Edits to a helical minibinder against an archaeal Translin family protein

A lone tyrosine was the only aromatic residue in the site, a largely helical surface rich in arginine and isoleucine on a Translin family protein from a Candidatus Woesearchaeota archaeon. All structures and shifts in binding were computed, and none was checked by experiment.

Target sequence: MINKKEFHNIRKDLENFEEKREQVIQLSREIITLSKQIIYSIHRDELNLVPPLITKIKAKVKSLPPSHHDTDIYKVALQEYAEALAYYHFVKDKKLVLRKELGLDSECYLLGLCDFTGELVRKATTHIIQGNTKEAEEIRRFVEDLYGEFIKFNFRNGDLRKKTDMLRGNLRRLEEIMVNVKLRG

Starting binder, 67 residues in two helices joined by a loop: LAEEAEKLTYDYDDEEMEIFNEYAGTDEGTKKYEKLDEKAMDRFEDRLFKLAIAALDERAKEKKKKQ

A model of the two together, with the target as the first chain:
Amino acid sequence: MINKKEFHNIRKDLENFEEKREQVIQLSREIITLSKQIIYSIHRDELNLVPPLITKIKAKVKSLPPSHHDTDIYKVALQEYAEALAYYHFVKDKKLVLRKELGLDSECYLLGLCDFTGELVRKATTHIIQGNTKEAEEIRRFVEDLYGEFIKFNFRNGDLRKKTDMLRGNLRRLEEIMVNVKLRG
Amino acid sequence: LAEEAEKLTYDYDDEEMEIFNEYAGTDEGTKKYEKLDEKAMDRFEDRLFKLAIAALDERAKEKKKKQ
Repeated sequence: MINKKEFHNIRKDLENFEEKREQVIQLSREIITLSKQIIYSIHRDELNLVPPLITKIKAKVKSLPPSHHDTDIYKVALQEYAEALAYYHFVKDKKLVLRKELGLDSECYLLGLCDFTGELVRKATTHIIQGNTKEAEEIRRFVEDLYGEFIKFNFRNGDLRKKTDMLRGNLRRLEEIMVNVKLRG
Repeated sequence: LAEEAEKLTYDYDDEEMEIFNEYAGTDEGTKKYEKLDEKAMDRFEDRLFKLAIAALDERAKEKKKKQ
């Protein structure tokens, strides 16, 4: 004979799981949106707009439920978060933000740093357009040093290896820009 | 040129979010979002690079005039 109390408890458990999944999805969307707003503001040299966005995004990240979700969307959101905060602190403080300051696991942090170097290519290219050649060379040197640390990990496959290859490509783009500067100098 | 570069934005941000919202919660949707982001970034970088070359060429011309 079927135990109806047990099946009632299973239904409640499944309902709670679905509610948490929906909460994770919604928070992840908000984190991604805030991350893109931060990056956009930095590219427009509107750094004064960023601190309120950082307050909001950090609160959203803290609100994420613990792990054990059946979706990877929160991983994308945390990578975007790392990218945005790394870019902000690089532009504002000339420093690489620490993993512990972001409260992220190593994989999300490193994947976010790889995407952050794409924003640095964009920033360096804009610097060249503006006549800021020193700043573009500083970015190239920073990305070169970061790539040097990434190859020490010796990633063999997976997302981190793929992103390391993209980081190498970003370094090549920065080197190409600086060669063009010298060829026209 | 600097004004033109400053106005360049991630023109597909709304499109990315629409795709993200439609496919959120699946591995396929996540990969689709990441691929669109890569393609749009490559296109955007190409546009910026052309503007940077134009700016460098313009400065080289002005340098020659002053010599």

Each mutant was built on the best design so far and compared with it. Edited residues belong to the binder, and their contact partners to the target.

The first mutant had isoleucine in place of Tyr33 and methionine in place of Glu38, both in the second helix. Tyr33 had hydrogen-bonded to target Lys36, while Glu38 grazed Lys162 and Met166. With these edits, the binder was predicted to grip about as tightly as before. Neither replacement held a lasting contact, suggesting that the old ones contributed little.

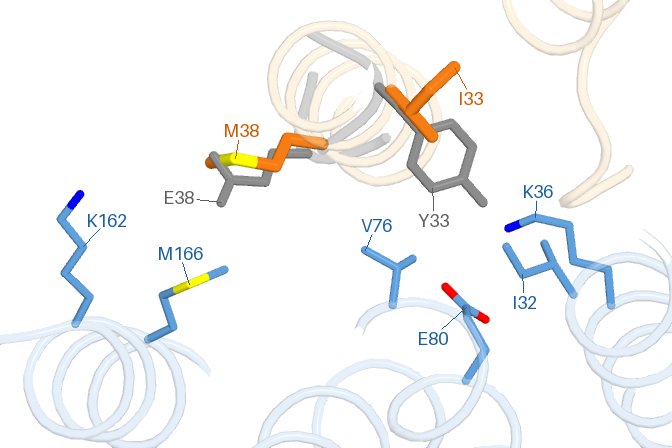
Isoleucine in place of Tyr33 and methionine in place of Glu38 near target Lys36, Lys162 and Met166, with old side chains gray, new ones orange and target residues blue. Throughout, dashed lines are the polar contacts of just the one model drawn; the description keeps to bonds found in a majority of the models.

The next had valine in place of loop residue Ala24, which brushed target Arg29 and Ile73, and leucine in place of Met41, which lacked a stable partner. Predicted affinity was level. Val24 settled against Ile25, Arg29 and Ile73 to no evident benefit, and Leu41 remained unengaged.

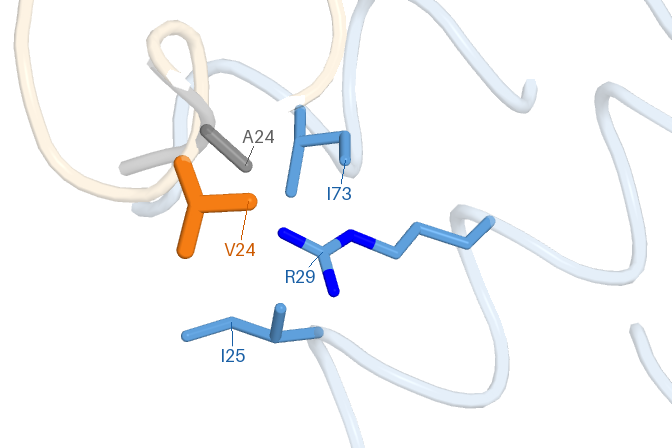
Valine in place of Ala24, with target Ile25, Arg29 and Ile73.

Glutamate in place of Tyr10, an unengaged first-helix residue, came with histidine in place of Leu48, which lay against target Arg122 and Thr125. This mutant won by a wide margin on predicted affinity, and both edits were kept. His48 retained that packing and hydrogen-bonded to Thr126. Glu10 only skimmed Arg44, but binder Asp13 gained contact with Tyr40 and a salt bridge to Arg122. A polar ring and added negative charge plausibly suited these threonines and arginines, though their shares could not be separated.

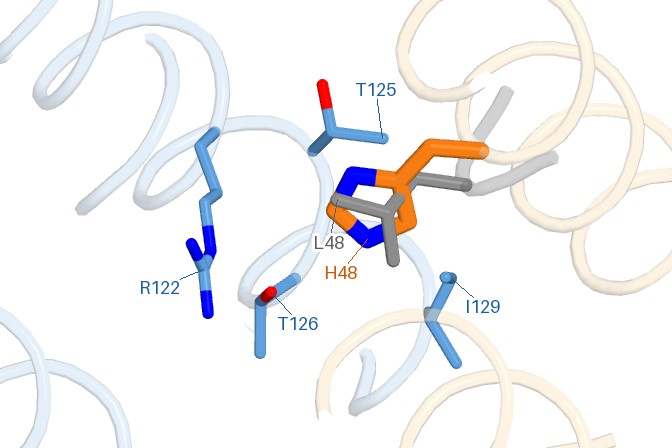
Histidine in place of Leu48, with target Arg122, Thr125 and Thr126.

Glutamine in place of Glu16 was paired with histidine in place of Ile53. Glu16 had bonded to target Lys36 and Tyr40 but sat near the like-charged Glu80, and Ile53 had rested on Asn180. The modelled grip tightened, and both edits were carried forward. Gln16 merely brushed Lys36, while His53 packed against Ile177 and Asn180 and hydrogen-bonded to Glu176. Reduced repulsion, a better fit for the ring, or both may have helped.

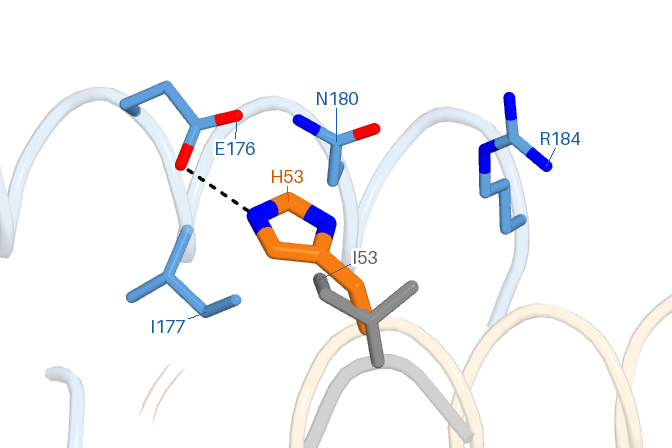
Histidine in place of Ile53, with target Glu176, Ile177 and Asn180.

Another mutant had phenylalanine in place of the unengaged Met41 and glutamate in place of Arg59, which hydrogen-bonded to the backbone of target Ile128. The prediction was parity in affinity. Phe41 reached Gly118 and Glu59 lost contact, so a gain may have offset a loss.

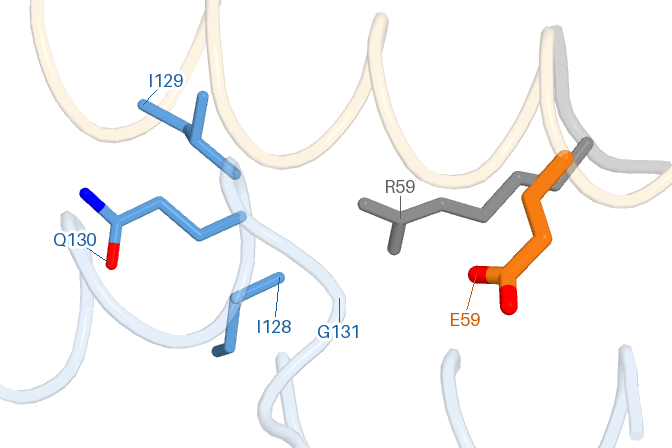
Glutamate in place of Arg59, with target Ile128 and Ile129.

Tyrosine in place of Phe49, which leaned on target Arg173, accompanied glutamate in place of Asp57, the salt-bridge partner of Arg184. This mutant lost on predicted affinity. Tyr49 added packing and a hydrogen bond to Glu176, but Glu57 scarcely reached Arg184. The longer acid may have been poorly placed for the bridge.

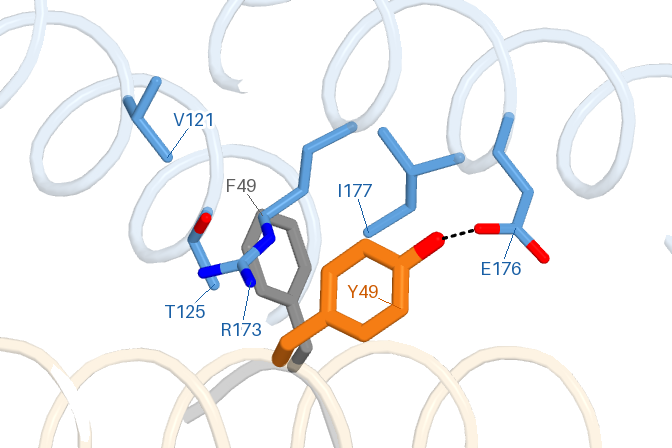
Tyrosine in place of Phe49, with target Arg173, Glu176 and Ile177.

Next came lysine in place of Ala5, which touched target Ile129, and glutamine in place of His48, beside Arg122, Thr125 and Thr126. The binder was then expected to hold far more loosely. Lys5 still touched Ile129, and Gln48 kept the Thr126 hydrogen bond, but binder Ala52 and Leu56 lost contact with Ile128 and Ile177, respectively. Losing the ring or adding positive charge near a basic surface could have been responsible.

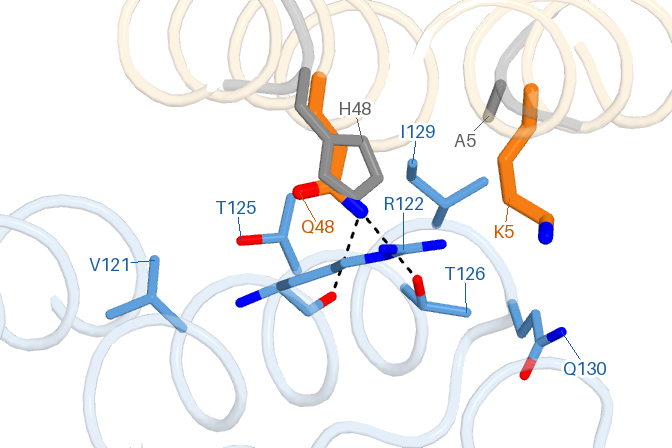
Glutamine in place of His48 and lysine in place of Ala5, with target Arg122, Thr126 and Ile129.

Threonine in place of Ala2, which grazed target Ile129, was combined with tyrosine in place of Phe44, which rested on Arg122. Computed affinity was essentially unchanged. Thr2 stayed peripheral and Tyr44 disengaged, while binder Tyr12 met Arg122, perhaps compensating.

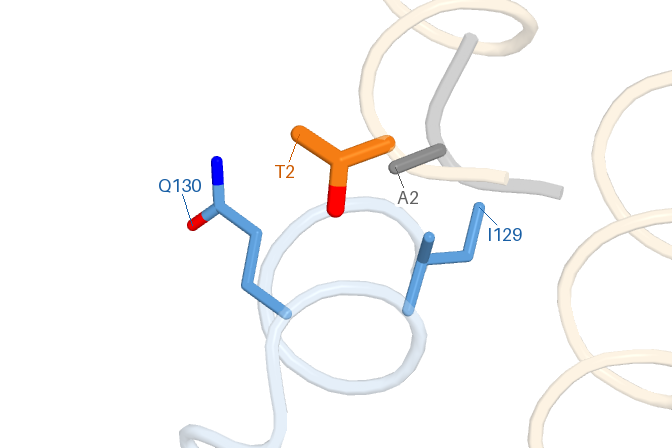
Threonine in place of Ala2, with target Ile129 and Gln130.

Valine in place of His48 and leucine in place of His53 removed the histidines bonded to target Thr126 and Glu176. This mutant lost heavily on predicted affinity. Val48 touched only Thr125, and Leu53 lay against Asn180 and Arg184, away from Ile177. Aliphatic side chains apparently fitted one or both of these partly polar patches poorly.

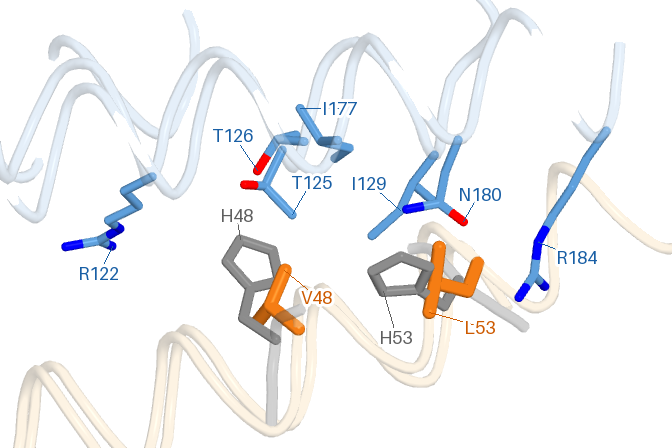
Valine in place of His48 and leucine in place of His53, with target Thr125, Thr126 and Asn180.

Phenylalanine in place of His53, at target Glu176, Ile177 and Asn180, came with methionine in place of Ala60, at Arg184. The predicted grip stayed about the same. Both replacements kept those neighbours, although Phe53 could not hydrogen-bond to Glu176. A flat ring may therefore have mattered more than that bond.

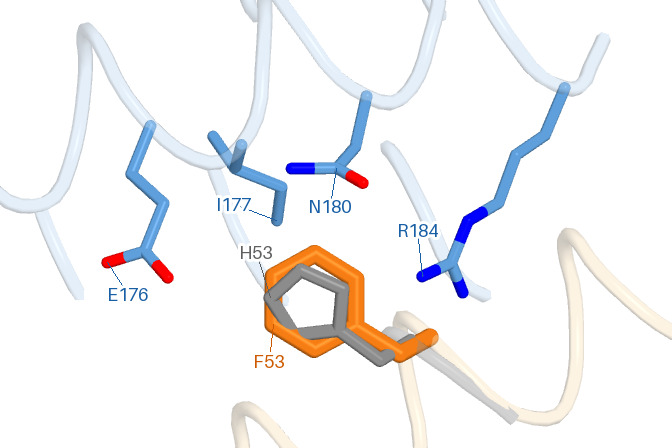
Phenylalanine in place of His53, with target Glu176, Ile177 and Asn180.

Glutamate in place of Asp13, which touched target Tyr40 and bridged to Arg44 and Arg122, was tried with threonine in place of Phe49, at Arg173. Affinity was predicted to be comparable. Glu13 preserved those contacts and Thr49 shifted to Ile177, suggesting that either acid served and that this phenyl ring was dispensable.

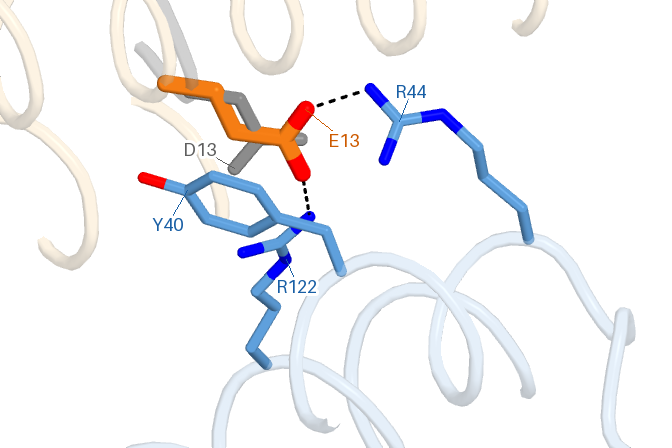
Glutamate in place of Asp13, with target Tyr40, Arg44 and Arg122.

Tyrosine in place of Phe20 was joined by tyrosine in place of Gly25. Phe20 had nestled against target Arg29, Ile32 and Lys36, and the Gly25 backbone had hydrogen-bonded to Arg29. The mutant fell behind on predicted affinity. Tyr20 traded packing against Arg29 for a bond to its backbone, while Tyr25 leaned on Arg29 without the glycine's bond. Either a hydroxyl in this largely nonpolar niche or bulk in the loop may have been costly.

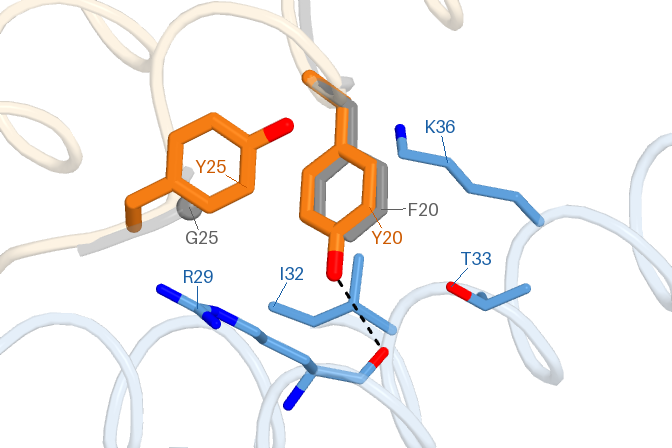
Tyrosines in place of Phe20 and Gly25, with target Arg29, Ile32 and Lys36.

Isoleucine in place of Ala5, beside target Ile129, accompanied asparagine in place of Arg59, which bonded to the Ile128 backbone. The modelled hold loosened. Ile5 kept its contact, but Asn59 had none, and binder His48 lost its bond to Thr126. Asparagine was probably too short to reach, though crowding by Ile5 remained possible.

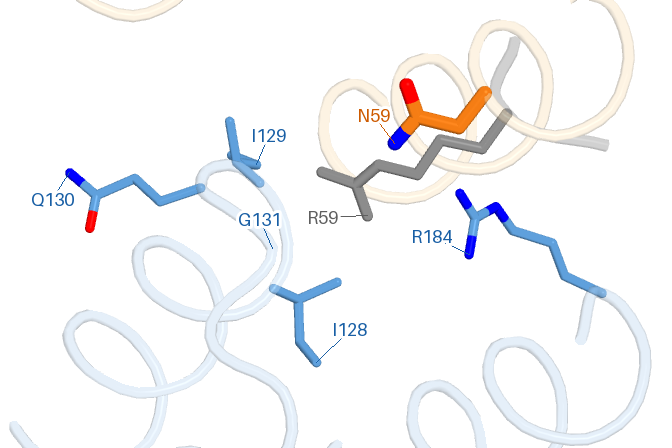
Asparagine in place of Arg59, with target Ile128 and Ile129.

Threonine in place of Gly25, backbone-bonded to target Arg29, was paired with tyrosine in place of the unengaged Met41. The result was a predicted affinity gain, and both edits were retained. Thr25 only skimmed Ile25 and Arg29, whereas Tyr41 lay against Gly118 and hydrogen-bonded to its backbone. Glycine leaves room for a ring, and the hydroxyl offered a bond that leucine and phenylalanine could not, a plausible but unisolated explanation.

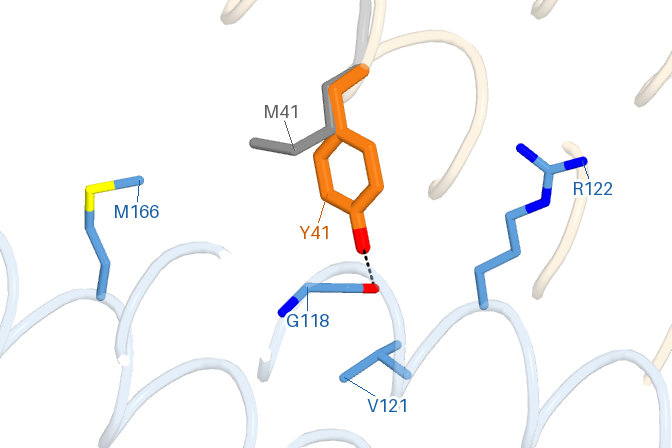
Tyrosine in place of Met41, with target Gly118, Val121 and Arg122.

Methionine in place of Asp27 came with isoleucine in place of Arg59. Asp27 had bridged to target Arg21 and bonded to the backbone of Asp72 and Ile73, and Arg59 to that of Ile128 and Ile129. This mutant trailed far behind on predicted affinity. Met27 merely rested on Asp72, Ile59 disengaged, and binder Glu28 lost its bridge to Arg21. Polar anchors at both ends of the second helix had gone, probably explaining the drop.

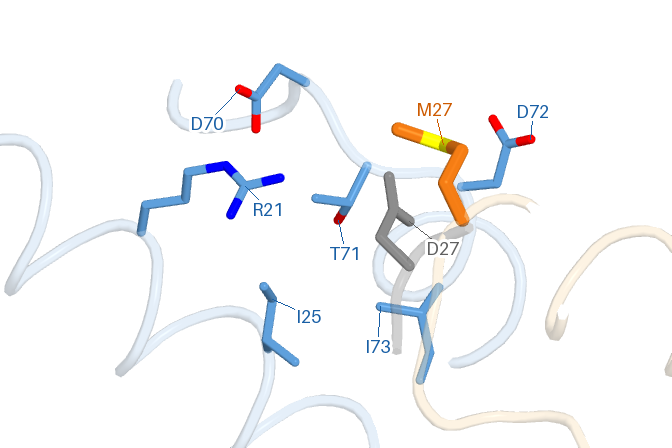
Methionine in place of Asp27, with target Arg21, Asp72 and Ile73.

Asparagine in place of Asp37, near the like-charged target Glu80, accompanied glutamine in place of Glu38, which brushed Lys162. The binder was expected to grip about as firmly as before. Asn37 had no lasting partner and Gln38 grazed Met166, so these charges seemed unimportant.

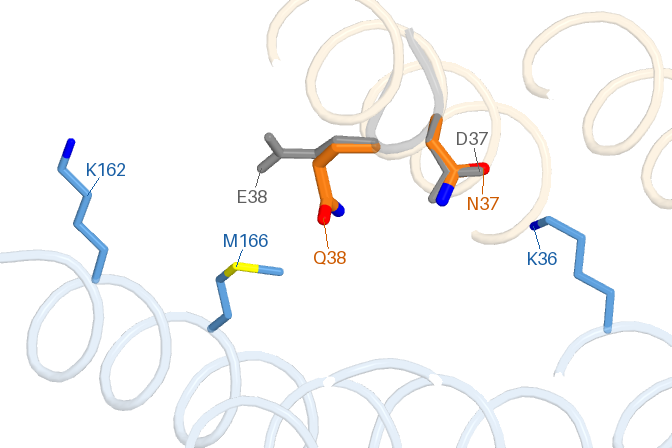
Asparagine in place of Asp37 and glutamine in place of Glu38, with target Lys36, Lys162 and Met166.

The best design overall carried Glu10, Gln16, Thr25, Tyr41, His48 and His53. It was predicted to bind far better than the start, with a confidently modelled interface.

Final sequence: LAEEAEKLTEDYDDEQMEIFNEYATTDEGTKKYEKLDEKAYDRFEDRHFKLAHAALDERAKEKKKKQ

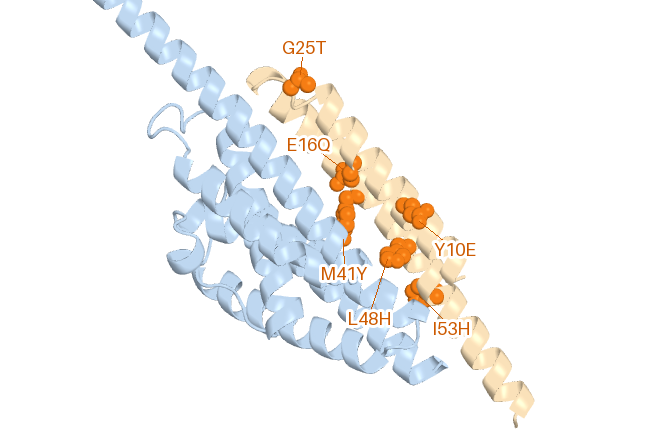
The final complex, with the target pale blue, the binder pale orange and side chains differing from the start as orange spheres.

The predictions favored a binder whose second helix carried most of the interface, with histidine at position 48 against target Arg122, Thr125 and Thr126, histidine or phenylalanine at 53 against Ile177 and Asn180, and tyrosine at 41 over Gly118. Nonpolar packing came from binder Phe20 at target Ile32, and from Ala52 and Leu56 at Ile128. Acids at binder positions 13, 27, 45 and 57 met target Arg122, Arg21, Arg173 and Arg184, respectively, while binder Arg59 reached the backbone of Ile128 and Ile129.

Because edits came in pairs, these preferences were inferences. The predictions argued against replacing His48 with glutamine or valine, making positions 27 and 59 both nonpolar, and combining tyrosines at 20 and 25, with more tentative cautions against enlarging Ala5 or lengthening Asp57.